Editing a minibinder against a Herbaspirillum helix-hairpin-helix protein

A tryptophan was the most distinctive residue of this site, set among arginine-bearing helices and a glycine-rich turn. The target was a helix-hairpin-helix domain-containing protein from Herbaspirillum, and the binder had 94 residues. Every structure and binding effect here was computed, not measured.

Target sequence: MQTTRFSPAEHAQLRMLPGVGEGLVRRLERCGIASLAELARLDTVALTARLALANCSHCWETSPKARRLAEAVIGLAQRHAAAI

Starting binder: GPRIDIDANLKPGGRARVVVEDIPKRDLIRILKEVLRKLGVRQDGVEELFEELEEIEINLAIKRRIARELNADVDVDIQLDDDKADIYINIKKR

In silico complex, binder last:
């Protein structure tokens, strides 16, 4: 079975972050981001730009909420990668 | 309800930015209509957009309406997440 989604464990970790709901996780997957390993390789600007392109909109991209959410999901992914 | 604070100057070259976050999903259509009203944009047919279209199509429809009626460059991002929604609109009047 081929997956284009975060694993259940990764999904659960993301959902623990304040402000991260099913909508944001789904938007990440729509952008082709479906693992914490992939998230760990992005920076905040790259992530928000990819999400903005997928939504055909740039006004969310520059919001403080967008920056906080991108920083939070990337930070989670990086901490997860470091805990080998 | 949420305070709708529109910091707008709609003279040519003017800008407006609308940010309404953490809208209960059940209030989204009502609040979006109030935003459109405050911008001076027609509010009719919004319910039908949410009934008939997907999120990105709704965003494009609202963007096109505002851009046409205000003669402006417009960016719209209405996001649904769980039981909440956010509205972001940037306007640059031509």
């Amino acid at each position: 079975m081929q997956t284009t989604r975060f694993s259940p464990a990764e999904h659960a970790q993301l959902r623990m972050l304040p402000g991260v709901g099913e909508g944001l996780v789904r938007r990440l997957e729509r952008c082709g981001i479906a693992s914490l390993a992939e998230l760990a390789r992005l920076d905040t600007v790259a992530l928000t730009a990819r999400l903005a392109l997928a939504n055909c909109s740039h006004c969310w991209e520059t919001s403080p909420k967008a920056r906080r959410l991108a920083e939070a999901v990337i930070g989670l992914a990086q901490r997860h990668a470091a805990a080998i | 309800g949420p305070r709708i604070d529109i910091d707008a100057n709609l003279k040519p070259g003017g800008r407006a930015r609308v940010v309404v976050e953490d809208i209960p999903k059940r209030d989204l259509i009502r609040i979006l209509k109030e935003v459109l009203r405050k911008l001076g944009v027609r509010q009719d047919g919004v319910e039908e957009l949410f009934e008939e279209l997907e999120e990105i199509e709704i965003n494009l429809a609202i963007k096109r309406r505002i851009a046409r009626e205000l003669n402006a460059d417009v960016d719209v991002d209405i996001q649904l997440d769980d039981d909440k929604a956010d509205i972001y609109i940037n306007i640059k009047k031509r």

The binder's third and fourth strands initially lay against target Trp60 and its neighbours, while acidic side chains reached target Arg15, Arg27 and Lys65. Each design was made from, and compared with, the best one so far, called the template.

1. With D82K, predicted affinity came out behind the template's. Binder Asp82, in a loop, had formed a salt bridge with target Arg15 and a hydrogen bond to the backbone of target Glu22. Lysine probably brought like charges together, although the variant could not be docked reliably.

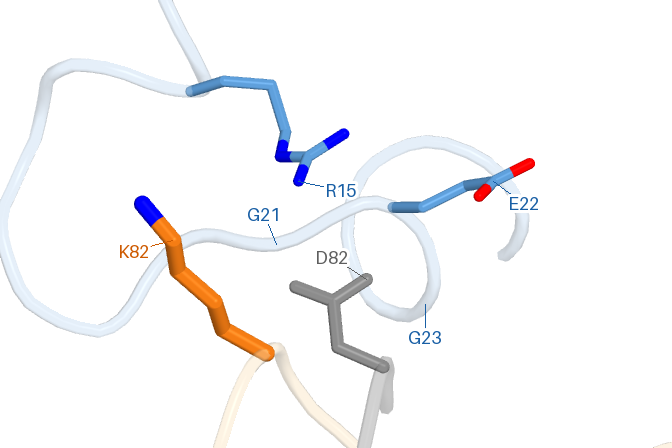
D82K near target Arg15, Gly21, Glu22 and Gly23, with the old side chain gray, the new one orange and target residues blue. Only one of the repeated predictions is pictured each time, with dashes for its possible hydrogen bonds; some don't hold up in repeat predictions, and the text doesn't count them.

2. The V76P and D86A variant showed poorer predicted binding. Binder Val76 had only grazed target Ser57 and Cys59, while Asp86 on strand 4 had paired with target Lys65. Proline may have distorted strand 3, and alanine cannot form a salt bridge, but the placement was uncertain and neither edit was isolated.

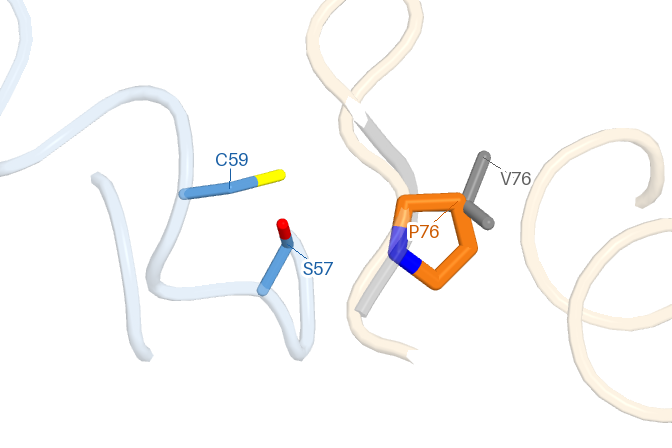
V76P overlaid on the template's pose, beside target Ser57 and Cys59.

3. Introducing E21D and Y88R was predicted to lower binding. Binder Glu21 on strand 2 had rested against target Lys65, and Tyr88 on strand 4 had covered target Cys59, Trp60 and Ser63. No dependable pose emerged. Shortening the acid or replacing the ring with a positive charge could each have been responsible.

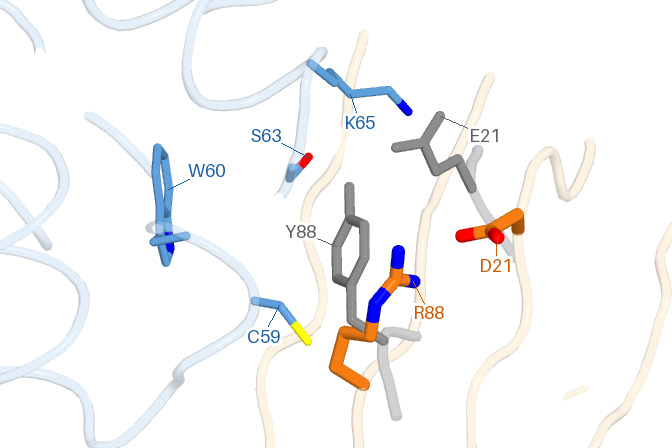
Y88R and E21D with target Cys59, Trp60, Ser63 and Lys65.

4. Predicted affinity was compromised by E55S with D77I. Binder Glu55 on helix 3 had formed a salt bridge with target Arg27, and Asp77 on strand 3 had touched target Ser57 and Trp60. The new contacts were unresolved, but losing acids near an arginine was a plausible cause.

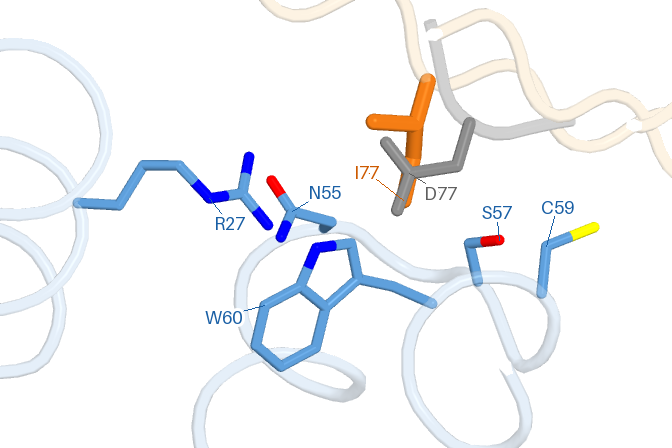
D77I with target Arg27, Asn55, Ser57, Cys59 and Trp60.

5. Together, E21W, I56Y and D81M made the modelled binder stick less tightly. Binder Glu21 had met target Lys65, and Ile56 had brushed target Ala54. Asp81 had paired with target Arg27 and hydrogen-bonded to the target backbone from Gly21 to Leu24, a role methionine is ill suited to. With three edits and no trustworthy pose, the cause stayed open.

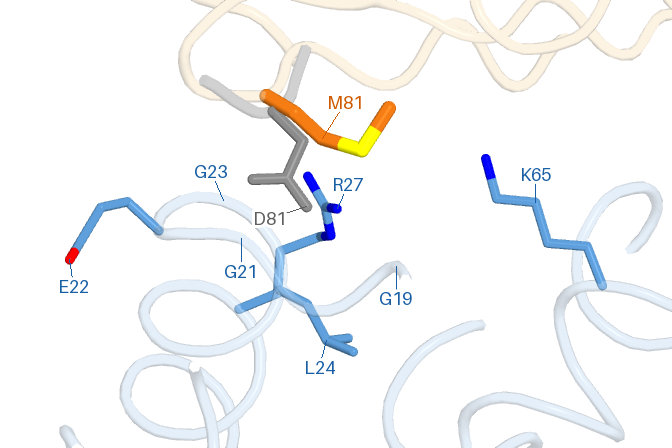
D81M overlaid on the template's pose, near target Gly21 to Leu24 and Arg27.

6. With K63R, predicted engagement intensified. Binder Lys63 on helix 3 had made no lasting contact, whereas arginine hydrogen-bonded to the backbone of target Cys56. Its longer reach and forked tip, rich in hydrogen-bond donors, probably suited a backbone carbonyl. This design became the template.

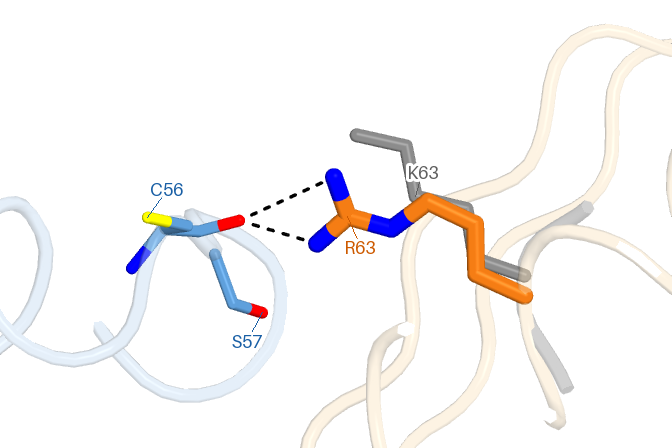
K63R beside target Cys56 and Ser57.

7. The E21Y and D82S variant came out far behind in predicted affinity. The edits removed the binder acids facing target Lys65 and Arg15, respectively, and left the docking uncertain. Both serine here and lysine earlier gave up the negative charge at position 82, a possible common cause, though the tyrosine may also have contributed.

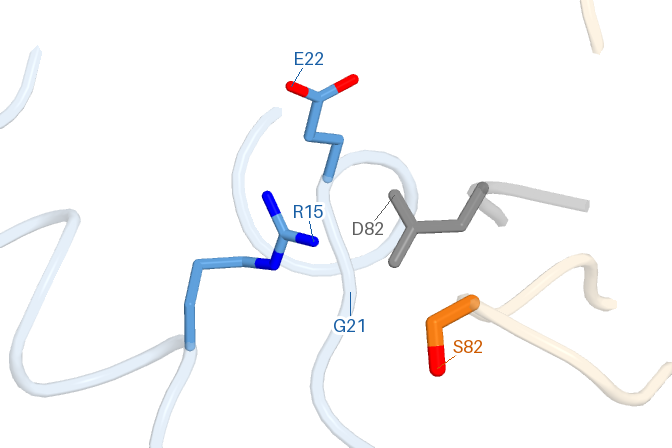
D82S with target Arg15, Gly21 and Glu22.

8. The D81N variant showed weaker computed binding. Binder Asp81 had hydrogen-bonded to the target backbone from Gly21 to Leu24. Asparagine kept much of this, exchanging target Glu22 for Gly19, but binder Asp75 lost its bonds to target Ser57 and His58. The exposed backbone NH groups at the start of a helix favor a negative charge, which may explain why a similar shape was not enough.

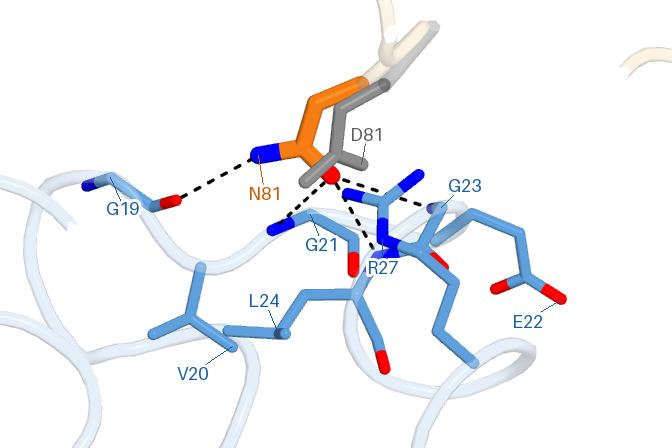
D81N beside target Gly19 to Leu24 and Arg27.

9. Introducing N90M was predicted to leave binding about the same. Both side chains at this strand 4 position leaned on target Cys59, while binder Arg17 lost a hydrogen bond to that residue's backbone. The spot seemed tolerant of polar and greasy groups alike, and the template kept asparagine.

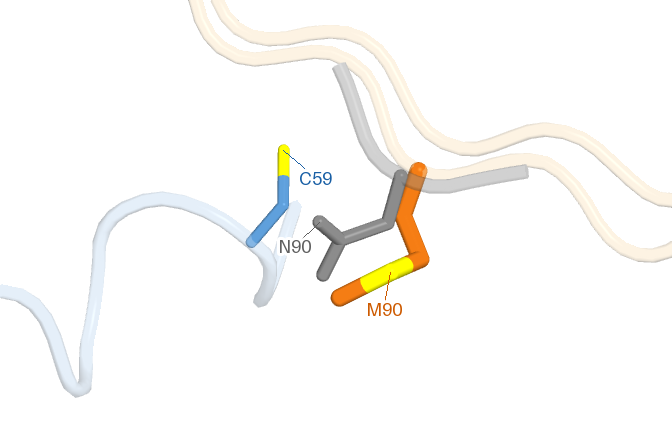
N90M next to target Cys59.

10. Predicted affinity dropped with R63M. Methionine is long but its side chain donates no hydrogen bonds, and the binder's link to the backbone of target Cys56 disappeared. Since lysine had also fallen short, neither length nor charge alone seemed to replace arginine's tip.

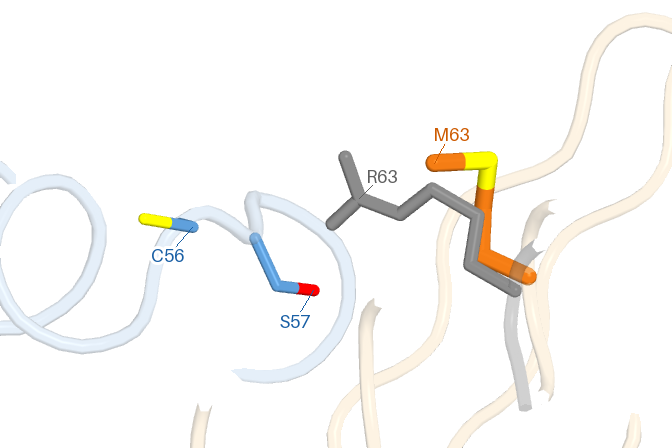
R63M beside target Cys56 and Ser57.

11. The pair K38Y and Q79F made the modelled binder stick far more tightly. Position 38 on binder helix 1 stayed clear of the target. On strand 3, Gln79 had touched target Arg27 and hydrogen-bonded to Trp60, whereas Phe79 settled against target Gly23, Leu24 and Arg27. Binder Asp77 gained a salt bridge with that arginine, although Arg17 and Leu80 lost hydrogen bonds to the target. A ring covering this largely nonpolar patch was a plausible explanation, but the edits were not separated. Both entered the template.

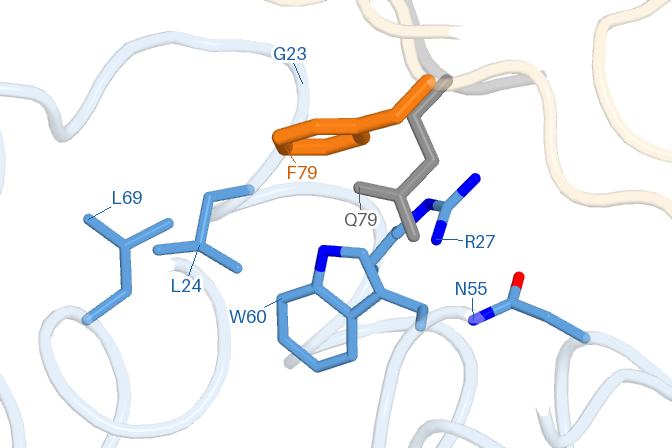
Q79F among target Gly23, Leu24, Arg27, Asn55, Trp60 and Leu69.

12. With K25L, E34L and R64E, predicted engagement strengthened. None of these positions, on binder helices 1 and 3, held a contact before or after. Elsewhere, binder Phe79 reached target Trp60, Asp77 shifted from that tryptophan to target Cys59, and Asn90 left the cysteine. The effect was presumably indirect, and the contacts did not reveal its source. All three edits were carried forward.

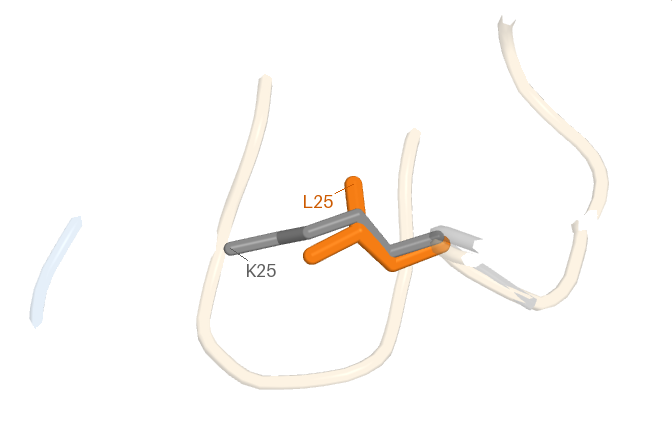
K25L, with no target residue near enough to draw.

13. For E21M, predicted affinity trailed the template's. Methionine still lay against target Lys65, but binder Phe79 lost touch with target Gly23. Glutamate's charge may have helped beside the lysine even without a salt bridge. The earlier aspartate kept that charge, but it was shorter and came with another edit.

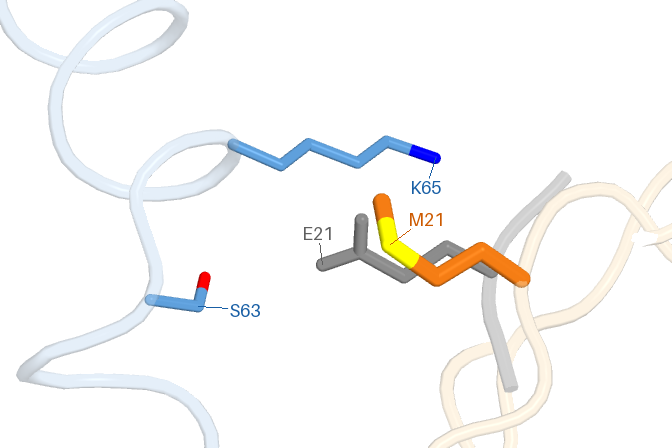
E21M near target Ser63 and Lys65.

14. The I78L variant showed much poorer predicted binding. This strand 3 residue bonded through its backbone, and its partner switched from target Arg27 to Asn55. Binder Glu55 and Asp77 gained hydrogen bonds, but Asp75 and Val76 lost theirs to target Ser57. Isoleucine, being beta-branched, favors strands more than leucine does, so it may have held this edge in shape.

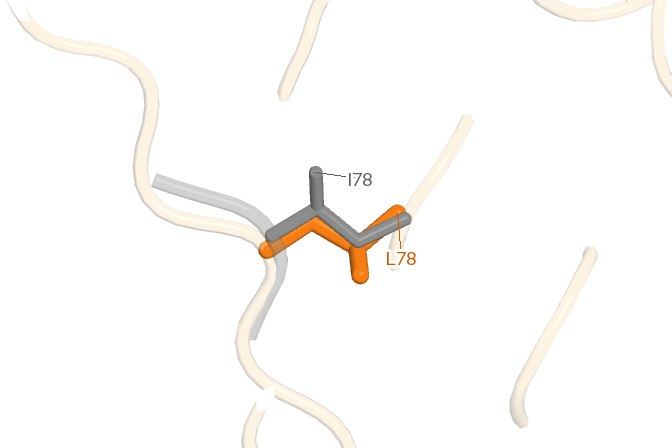
I78L, with no target residue close enough to show.

15. Introducing E55Q was predicted to lower binding sharply. Binder Glu55 had paired with target Arg27, whereas glutamine, similar in size but neutral, found no stable partner. The backbone bond from binder Ile78 to the same arginine also vanished, suggesting that the salt bridge had helped position it.

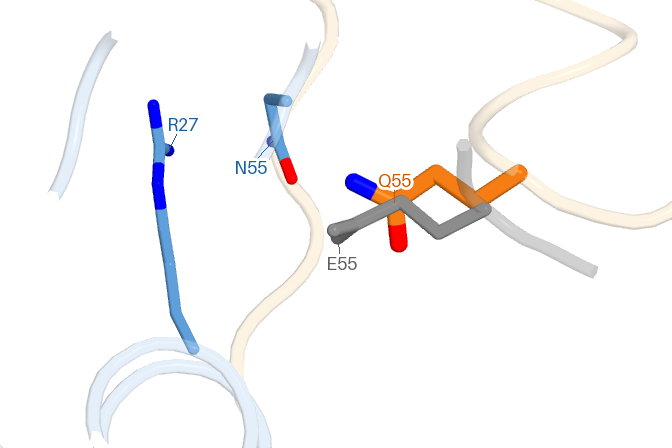
E55Q near target Arg27 and Asn55.

16. Predicted affinity was heavily compromised by F79M. Binder Phe79 had spanned target Gly23, Leu24, Arg27 and Trp60, and methionine retained only the last two. Binder Asp77 gained hydrogen bonds, while Asp75 lost its hold on target Ser57 and His58. With glutamine also in weaker designs, the patch seemed to prefer a broad, flat ring over a flexible chain.

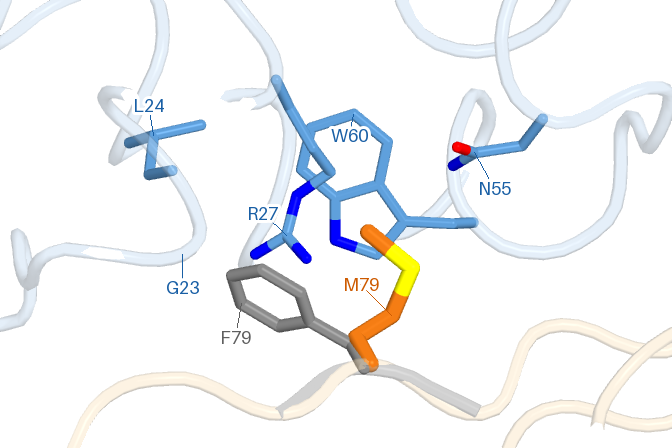
F79M among target Gly23, Leu24, Arg27, Asn55 and Trp60.

Design 12 was the best overall, carrying K25L, E34L, K38Y, K63R, R64E and Q79F. It had a confidently modelled interface and was predicted to bind far better than the starting binder.

Final binder: GPRIDIDANLKPGGRARVVVEDIPLRDLIRILKLVLRYLGVRQDGVEELFEELEEIEINLAIRERIARELNADVDVDIFLDDDKADIYINIKKR

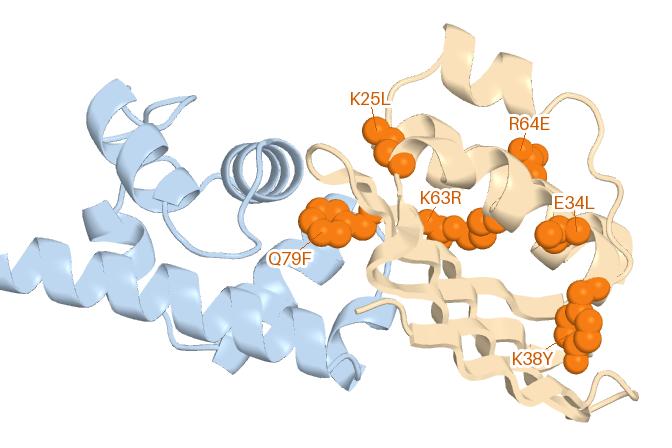
The final complex, with the target pale blue, the binder pale orange and side chains changed from the start as orange spheres.

The predictions favored a binder strand with an aromatic anchor and well-placed acids around it. Binder Phe79 covered target Gly23, Leu24, Arg27 and Trp60, and Ile78 appeared to support the strand. Binder Asp81 met the backbone of the glycine-rich turn, Glu55 and Asp82 paired with target Arg27 and Arg15, and Glu21 lay beside target Lys65. Arginine was preferred at binder position 63, where it reached the backbone of target Cys56.

Binder Asp22, Asp75, Asp77, Asp86 and Tyr88 also carried the interface, though none was edited alone, and position 90 tolerated methionine. The predictions argued against neutralizing or reversing the interface acids, even with look-alike amides, and against replacing Phe79 with methionine or Ile78 with leucine.